# Shaping a nanobody against holo-[acyl-carrier-protein] synthase

Bacterial holo-[acyl-carrier-protein] synthase activates acyl carrier protein for fatty acid synthesis.

Target sequence: MLTENNLFIGTDIVEIERIKHSIHNYGVKFLEKIFTPIEIKYCYDKKNCYLHFAGRFAAKESIKKAIFSSKIINQIDFRSIEIVNDSHGVPVVRVNETLKIKNSQLSISHEKKYAVAFALLTI

The site was a mostly helical surface between target residues 23 and 53, mixing hydrophobic, polar and charged side chains. The binder was a 116-residue nanobody, numbered here sequentially along its chain.

Starting sequence: QVQLQESGGGLVQPGGSLRLSCAASGDVSSIFLQGWYRQSPGKQRELVATILIPAGGDHVYSVKGRFTISRENAKNAWYLQMNSLKPEDTGVYYCHAAFLSSGESWGQGTQVTVSS

Modelled complex:
């Protein structure tokens, strides 16, 4: 079934305190290893910035898992996956054009302690 | 550009306290991460404490139970309160700032010596 071979999913759940501890333990090295400057500014401008950093991290992990399930590559840098929000606040995935991803859908949800993300890629 | 200057270091007996201050000059509005590093004799520089500075408000974080990092928005300053000091805390303490543009700035360092 050709259409069934083109859909790949990924999900991830992140404890917000884990992100906070990583920032406290590694400082700017952690942030710049994982997030793009655009993502850092977006999350920093939010009142609960740790929650938004955790959501972005979960989103990037979800996208990585979906990409790895497709077997087009087996390693991708966190910063080569960029999550931005459109004018309606919907998260949009930006990745290297060489991956030839036809479509992507991303959902991020938060609670007091956790962020969770779900990614669906068409390749 | 941002320049950082530490103050408040010195000689203190074990069990004593010190409060380090970092004064920032220049465009401090671009700073998103403020912190303190230390370099002990014979060791590499290590992160002591850091905070993400969201817009507005003063913030206090306790690190290792003996140290507290705080900031004072009105003065463009942040502080490291060090209590119950031990000889192992001896070293040069550097204030540190990271910018949204991916740059960093460092102070010149202030000596903290904890000995009997």
């Amino acid at each position: 079934m050709l259409t069934e071979n083109n859909l790949f999913i990924g999900t991830d759940i992140v404890e917000i305190e884990r992100i906070k501890h990583s920032i406290h333990n590694y400082g700017v090295k952690f942030l710049e290893k994982i997030f793009t400057p655009i993502e850092i500014k977006y999350c920093y401008d939010k009142k609960n910035c740790y929650l938004h950093f955790a959501g972005r991290f979960a989103a990037k992990e979800s996208i990585k898992k979906a990409i790895f399930s497709s077997k087009i590559i087996n390693q991708i840098d966190f910063r080569s996956i960029e999550i931005v929000n459109d004018s309606h606040g919907v998260p949009v995935v930006r990745v290297n054009e060489t991956l030839k991803i036809k479509n992507s859908q991303l959902s991020i949800s938060h609670e007091k302690k956790y962020a969770v993300a779900f990614a669906l890629l068409t390749i | 550009q941002v320049q950082l200057q530490e103050s408040g270091g010195g000689l203190v007996q074990p069990g004593g306290s010190l409060r380090l201050s970092c004064a920032a000059s220049g465009d401090v509005s671009s700073i998103f991460l403020q912190g303190w590093y230390r370099q002990s004799p014979g060791k590499q520089r290590e992160l002591v404490a850091t905070i993400l500075i969201p817009a507005g408000g003063d913030h206090v974080y306790s690190v290792k139970g003996r140290f507290t990092i705080s900031r004072e928005n009105a003065k463009n300053a942040w502080y490291l309160q060090m209590n119950s000091l031990k000889p192992e805390d001896t070293g040069v303490y550097y204030c540190h700032a990271a910018f949204l543009s991916s740059g960093e700035s460092w102070g010149q360092g202030t000596q903290v010596t904890v000995s009997s």

All structures and outcomes below are computational predictions, untested at the bench.

## CDR3 and the center of the site

The first candidate changed serine 102 to glycine and glycine 103 to serine in CDR3, for a large predicted loss. Ser102 had only grazed target Pro37, and Gly103 had no steady partner. Those contacts did not explain why the variant could not be placed reliably.

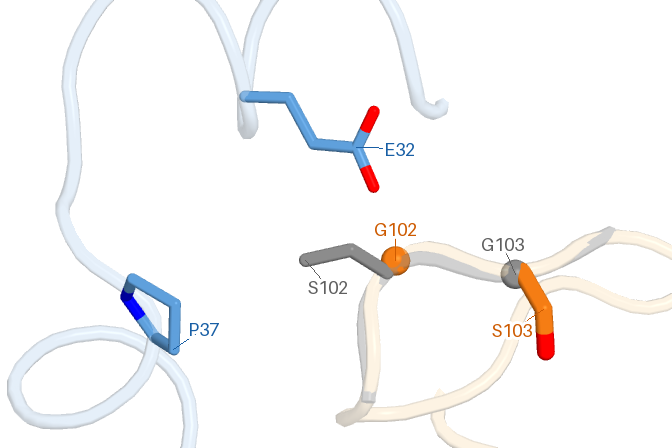
Serine 102 to glycine and glycine 103 to serine, laid onto the earlier pose near target Glu32 and Pro37, with old side chains gray, new ones orange and target residues blue. In every panel, a dashed line is a polar contact in that particular model; a bond that most other predictions lack is treated as absent in the text.

Leucine 52 to alanine in CDR2, with glutamate 104 to glutamine in CDR3, was predicted to be strongly deleterious. No dependable pose emerged. Leu52 had nestled against target Ile23, Tyr44, Cys49, Tyr50 and Phe53, and losing that bulk may have outweighed any relief of repulsion between binder Glu104 and target Glu32.

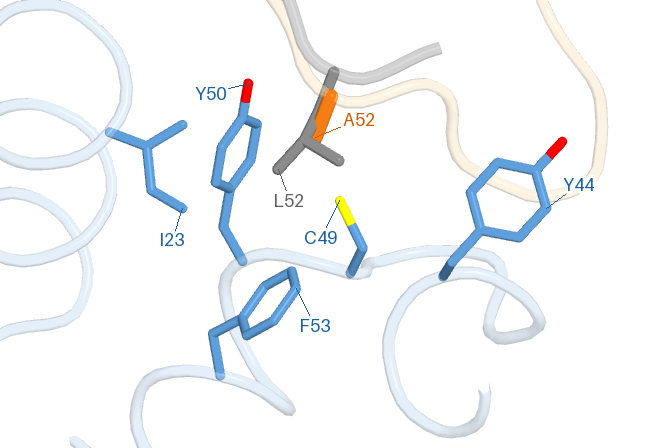
Leucine 52 to alanine, with target Ile23, Tyr44, Cys49, Tyr50 and Phe53.

Leucine 33 to threonine in CDR1, with threonine 50 to aspartate in CDR2, underperformed badly in silico. Leu33 had covered target Gly27, Val28 and Leu31, while Thr50 touched target His24. The binding mode became uncertain, perhaps from reduced hydrophobic cover, the new charge, or both.

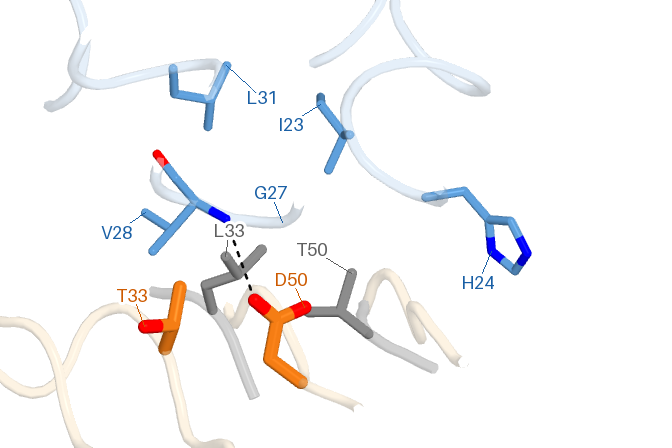
Leucine 33 to threonine and threonine 50 to aspartate, with target His24, Gly27, Val28 and Leu31.

## CDR1 beside target Leu31 and Glu32

Phenylalanine 32 to tyrosine gave a predicted gain and became the current lead. The old ring had contacted target Leu31, Ile40 and Tyr44. Tyrosine kept Leu31 and Ile40 and hydrogen-bonded to target Glu32. Its hydroxyl apparently suited this boundary between oily and acidic surface, even though binder Ala98 lost touch with target Val28.

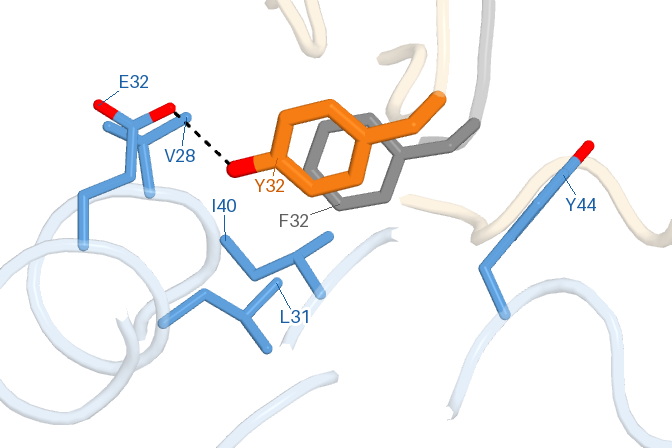
Phenylalanine 32 to tyrosine, with target Leu31, Glu32, Ile40 and Tyr44.

Next door, leucine 33 to arginine was expected to hurt severely. Arginine formed a salt bridge with target Glu32 and still touched Val28, but it left Gly27 and Leu31, and the nanobody adopted a different pose. The charge pair seemingly could not replace leucine's hydrophobic fit.

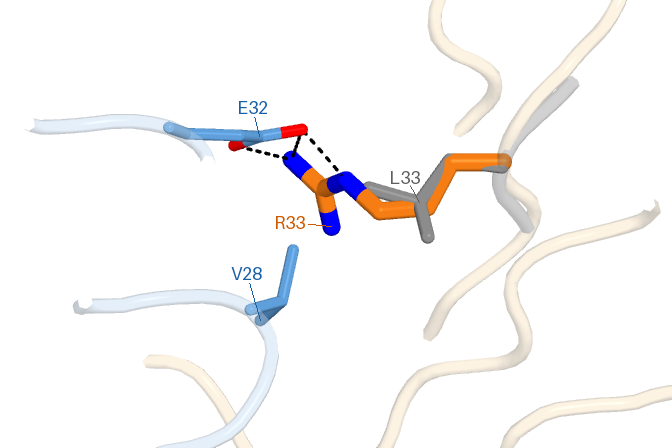
Leucine 33 to arginine, with the old binder laid onto the new pose beside target Val28 and Glu32.

## The span from target His24 to Tyr44

Threonine 50 to serine with leucine 100 to glutamine in CDR3 brought a steep predicted loss. Thr50 had rested on target His24, and Leu100 on target Ile40 and Lys41. Both substitutions reduced nonpolar surface, which may be why no convincing complex was found.

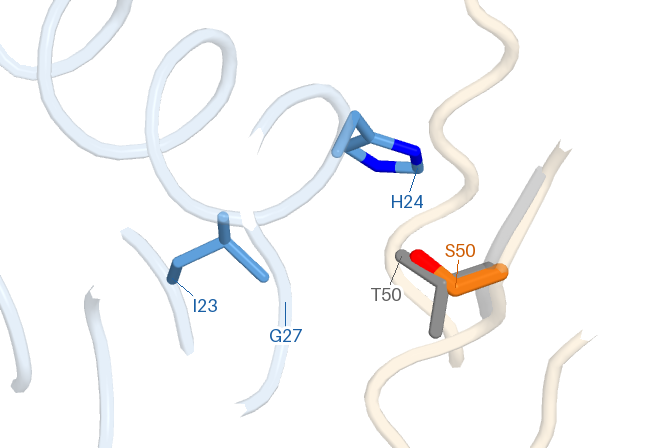
Threonine 50 to serine, laid onto the earlier pose near target Ile23, His24 and Gly27.

Reverting tyrosine 32 to phenylalanine while changing proline 54 to glycine in CDR2 was predicted to be highly deleterious. The reversion removed the hydroxyl that bonded to target Glu32, and the pose became unreliable. Since Phe32 had been workable at the start, extra loop flexibility probably contributed, although Pro54 had only brushed target Tyr44.

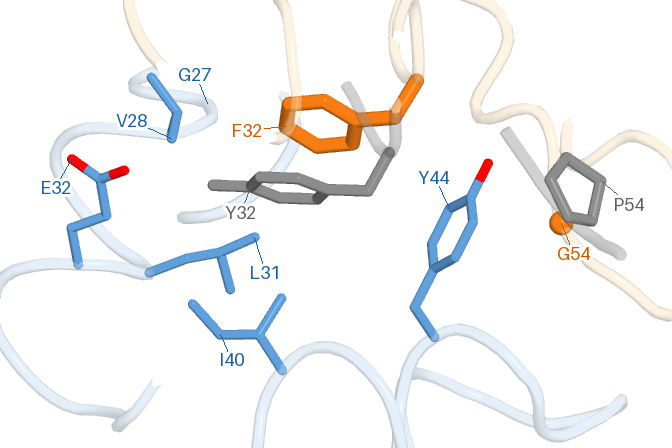
Tyrosine 32 to phenylalanine and proline 54 to glycine, with target Leu31, Glu32, Ile40 and Tyr44.

With threonine 50 to methionine and isoleucine 53 to phenylalanine, the next candidate heavily underperformed in silico. Methionine reached beyond target His24 to Ile23 and Gly27, while position 53 stayed marginal. Other residues gained contact with target Tyr44, but binder Leu33 lost target Leu31 and framework Leu47 lost target Tyr26. The added bulk may have disturbed the fit.

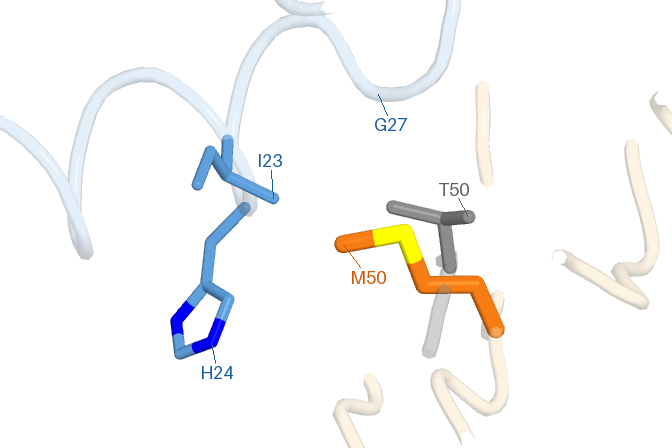
Threonine 50 to methionine, with target Ile23, His24 and Gly27.

## CDR2 and the loop after target Tyr44

Isoleucine 53 to alanine with proline 54 to lysine was predicted to be beneficial, and both joined the current lead. Each old residue had merely skimmed target Tyr44, as Ala53 still did. Lys54, however, lay along target Tyr44, Lys47 and Cys49, hydrogen-bonding to Tyr44 through its backbone and to the main chain of Tyr44 and Lys46. Lysine's reach and amino group plausibly suited the carbonyls at this helix end. Binder Ile51 also met target His24, and binder Asp58 formed a salt bridge with target Lys20.

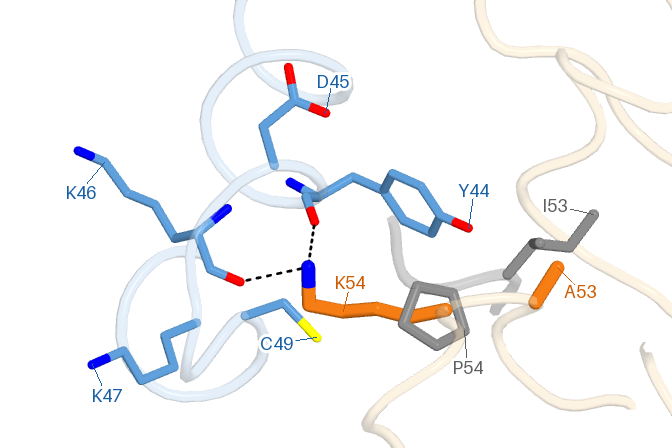
Proline 54 to lysine and isoleucine 53 to alanine, with target Tyr44, Lys46, Lys47 and Cys49.

A large predicted loss followed isoleucine 31 to leucine in CDR1 with leucine 52 to histidine. Ile31 had been peripheral, whereas Leu52 sat against target Ile23 and Tyr50. A polar ring in that hydrophobic spot was the likelier, though unproven, reason the pose became doubtful.

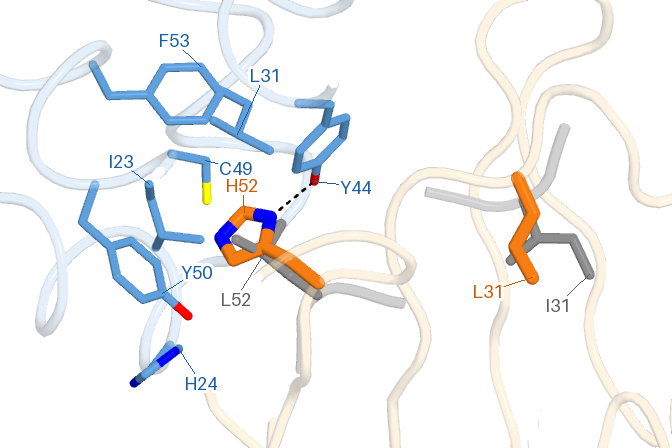
Leucine 52 to histidine and isoleucine 31 to leucine, with target Ile23, Tyr44 and Tyr50.

Tyrosine 32 to phenylalanine with lysine 54 to alanine was expected to hurt greatly. Phe32 kept the ring contacts but lost the bond to target Glu32. Ala54 held on to target Tyr44, yet gave up the bonds to the target's main chain, and binder Leu100 left target Lys41. Together, these losses suggested that the polar tips mattered.

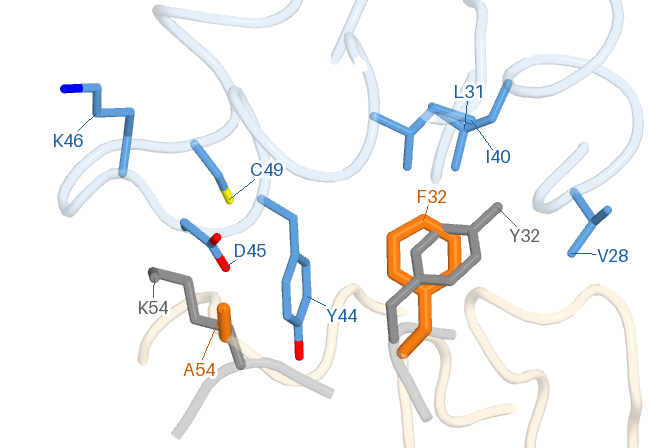
Tyrosine 32 to phenylalanine and lysine 54 to alanine, with target Leu31, Ile40, Tyr44 and Lys46.

## CDR3 and CDR1 across the two helices

Leucine 100 to phenylalanine with glutamate 104 to histidine outperformed in silico, making this pair part of the current lead. Phe100 retained leucine's contacts with target Lys41 and Tyr44, though not Ile40. His104 replaced a like-charge encounter with target Glu32 by a hydrogen bond and also touched target Val28. That looked useful, but the substitutions were not tested separately. Near target His24, binder Val60 came into contact as Ile51 withdrew.

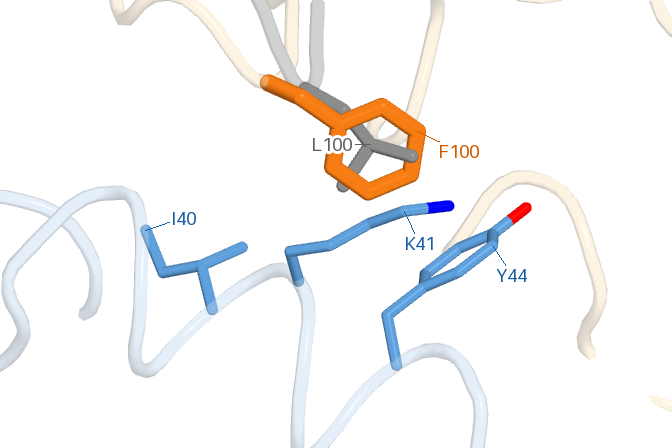
Leucine 100 to phenylalanine, with target Ile40, Lys41 and Tyr44.

Isoleucine 31 to arginine with phenylalanine 100 back to leucine produced a major predicted loss. Arg31 remained peripheral, and Leu100 touched target Ile40 instead of Lys41 and Tyr44. The pose shifted, and both binder Tyr32 and His104 lost their bonds to target Glu32, which new CDR2 contacts apparently could not offset.

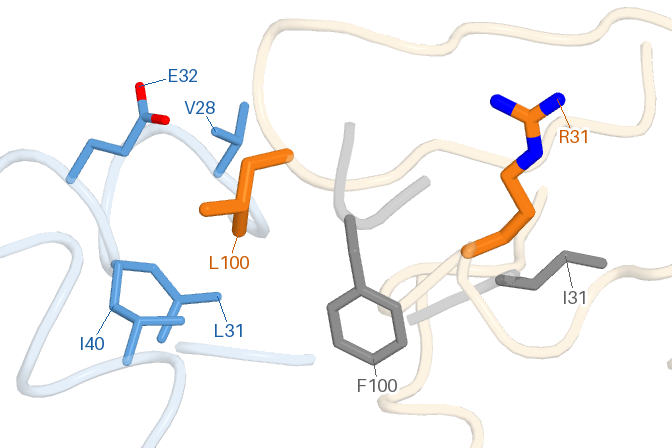
Phenylalanine 100 to leucine and isoleucine 31 to arginine, with the old binder laid onto the new pose near target Glu32 and Ile40.

Isoleucine 31 to phenylalanine with tyrosine 32 to arginine was predicted to be very deleterious. Phe31 hardly engaged. Despite its complementary charge, Arg32 made no salt bridge with target Glu32 and kept only Tyr44, abandoning Leu31 and Ile40. The binder shifted, and its His104 also let go of Glu32.

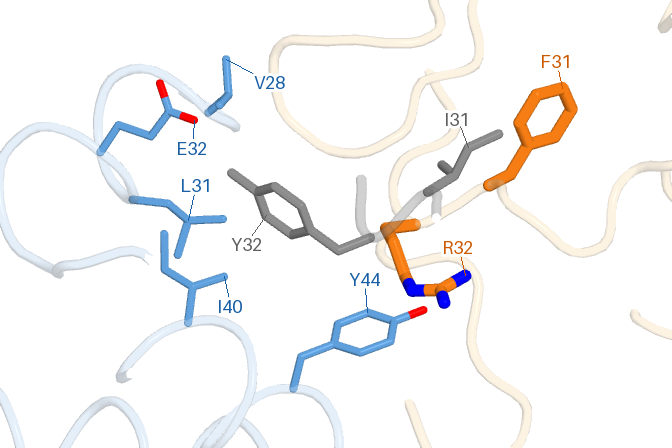
Tyrosine 32 to arginine and isoleucine 31 to phenylalanine, with target Leu31, Glu32, Ile40 and Tyr44.

Tyrosine 32 to leucine alone underperformed in silico, though less drastically. Leucine kept target Ile40 and Tyr44 but lost Leu31 and the Glu32 bond, and binder His104 lost its bond there too. Hydrophobicity seemed to do only part of tyrosine's job.

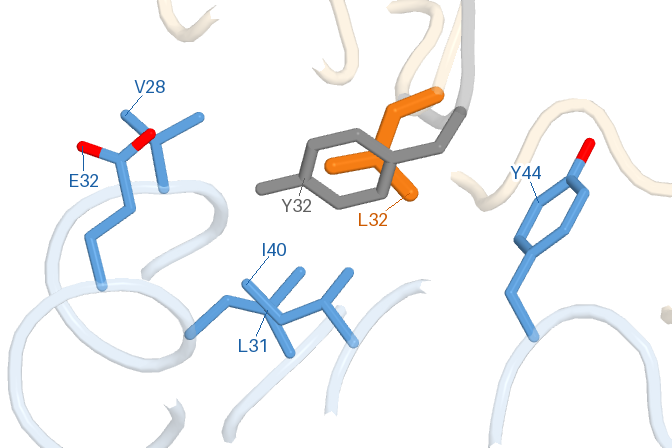
Tyrosine 32 to leucine, with target Leu31, Glu32, Ile40 and Tyr44.

## CDR2 against target Tyr50

Leucine 52 to glutamate led to a large predicted loss. Leucine had leaned on target Tyr50. Glutamate kept that contact, touched Tyr44 and hydrogen-bonded to His24 and Tyr50, while binder Lys54 lost its bond to target Lys46. The new bonds may not have repaid the cost of drawing a carboxylate out of water.

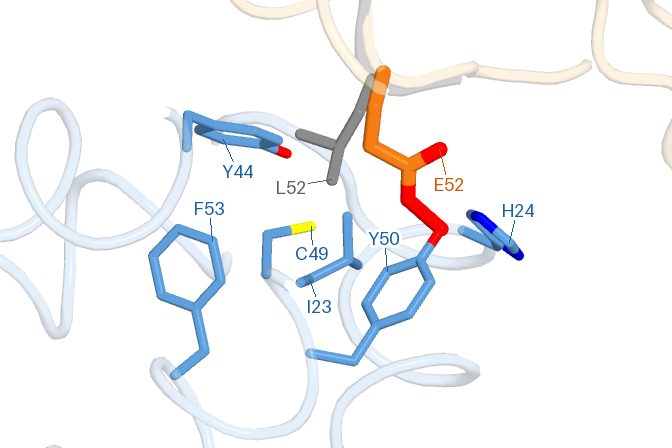
Leucine 52 to glutamate, with target His24, Tyr44 and Tyr50.

## What the target wants

The best design carried Tyr32, Ala53, Lys54, Phe100 and His104. It far outperformed the start in silico, with a confidently modelled interface.

Final sequence: QVQLQESGGGLVQPGGSLRLSCAASGDVSSIYLQGWYRQSPGKQRELVATILAKAGGDHVYSVKGRFTISRENAKNAWYLQMNSLKPEDTGVYYCHAAFFSSGHSWGQGTQVTVSS

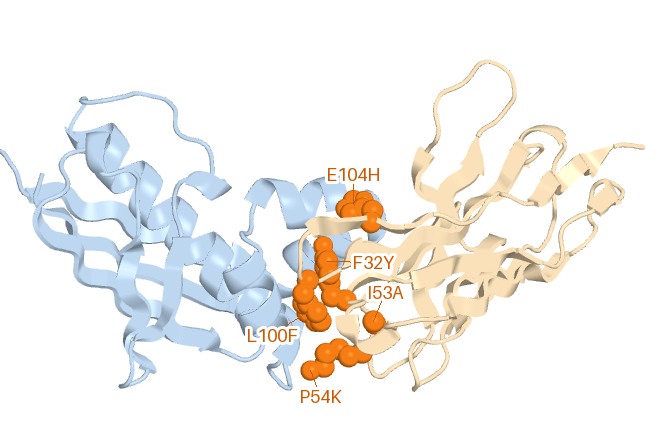
The final complex, with the target pale blue, the binder pale orange and side chains that differ from the start as orange spheres.

The predictions favor tyrosine at binder position 32, its ring against target Leu31, Ile40 and Tyr44 and its hydroxyl toward Glu32. They favor leucines at 33 and 52, covering target Gly27 and Leu31 on one side and Tyr50 on the other, and threonine at 50 against target His24.

With less certainty, because they arrived in pairs, they favor Lys54 reaching the target's main chain at Tyr44 and Lys46, Phe100 against target Lys41 and Tyr44, and a hydrogen-bonding histidine at 104 facing target Glu32. They argue against putting charges at binder positions 32, 33 or 52, and against trading a hydrophobic fit for a new salt bridge or hydrogen bond.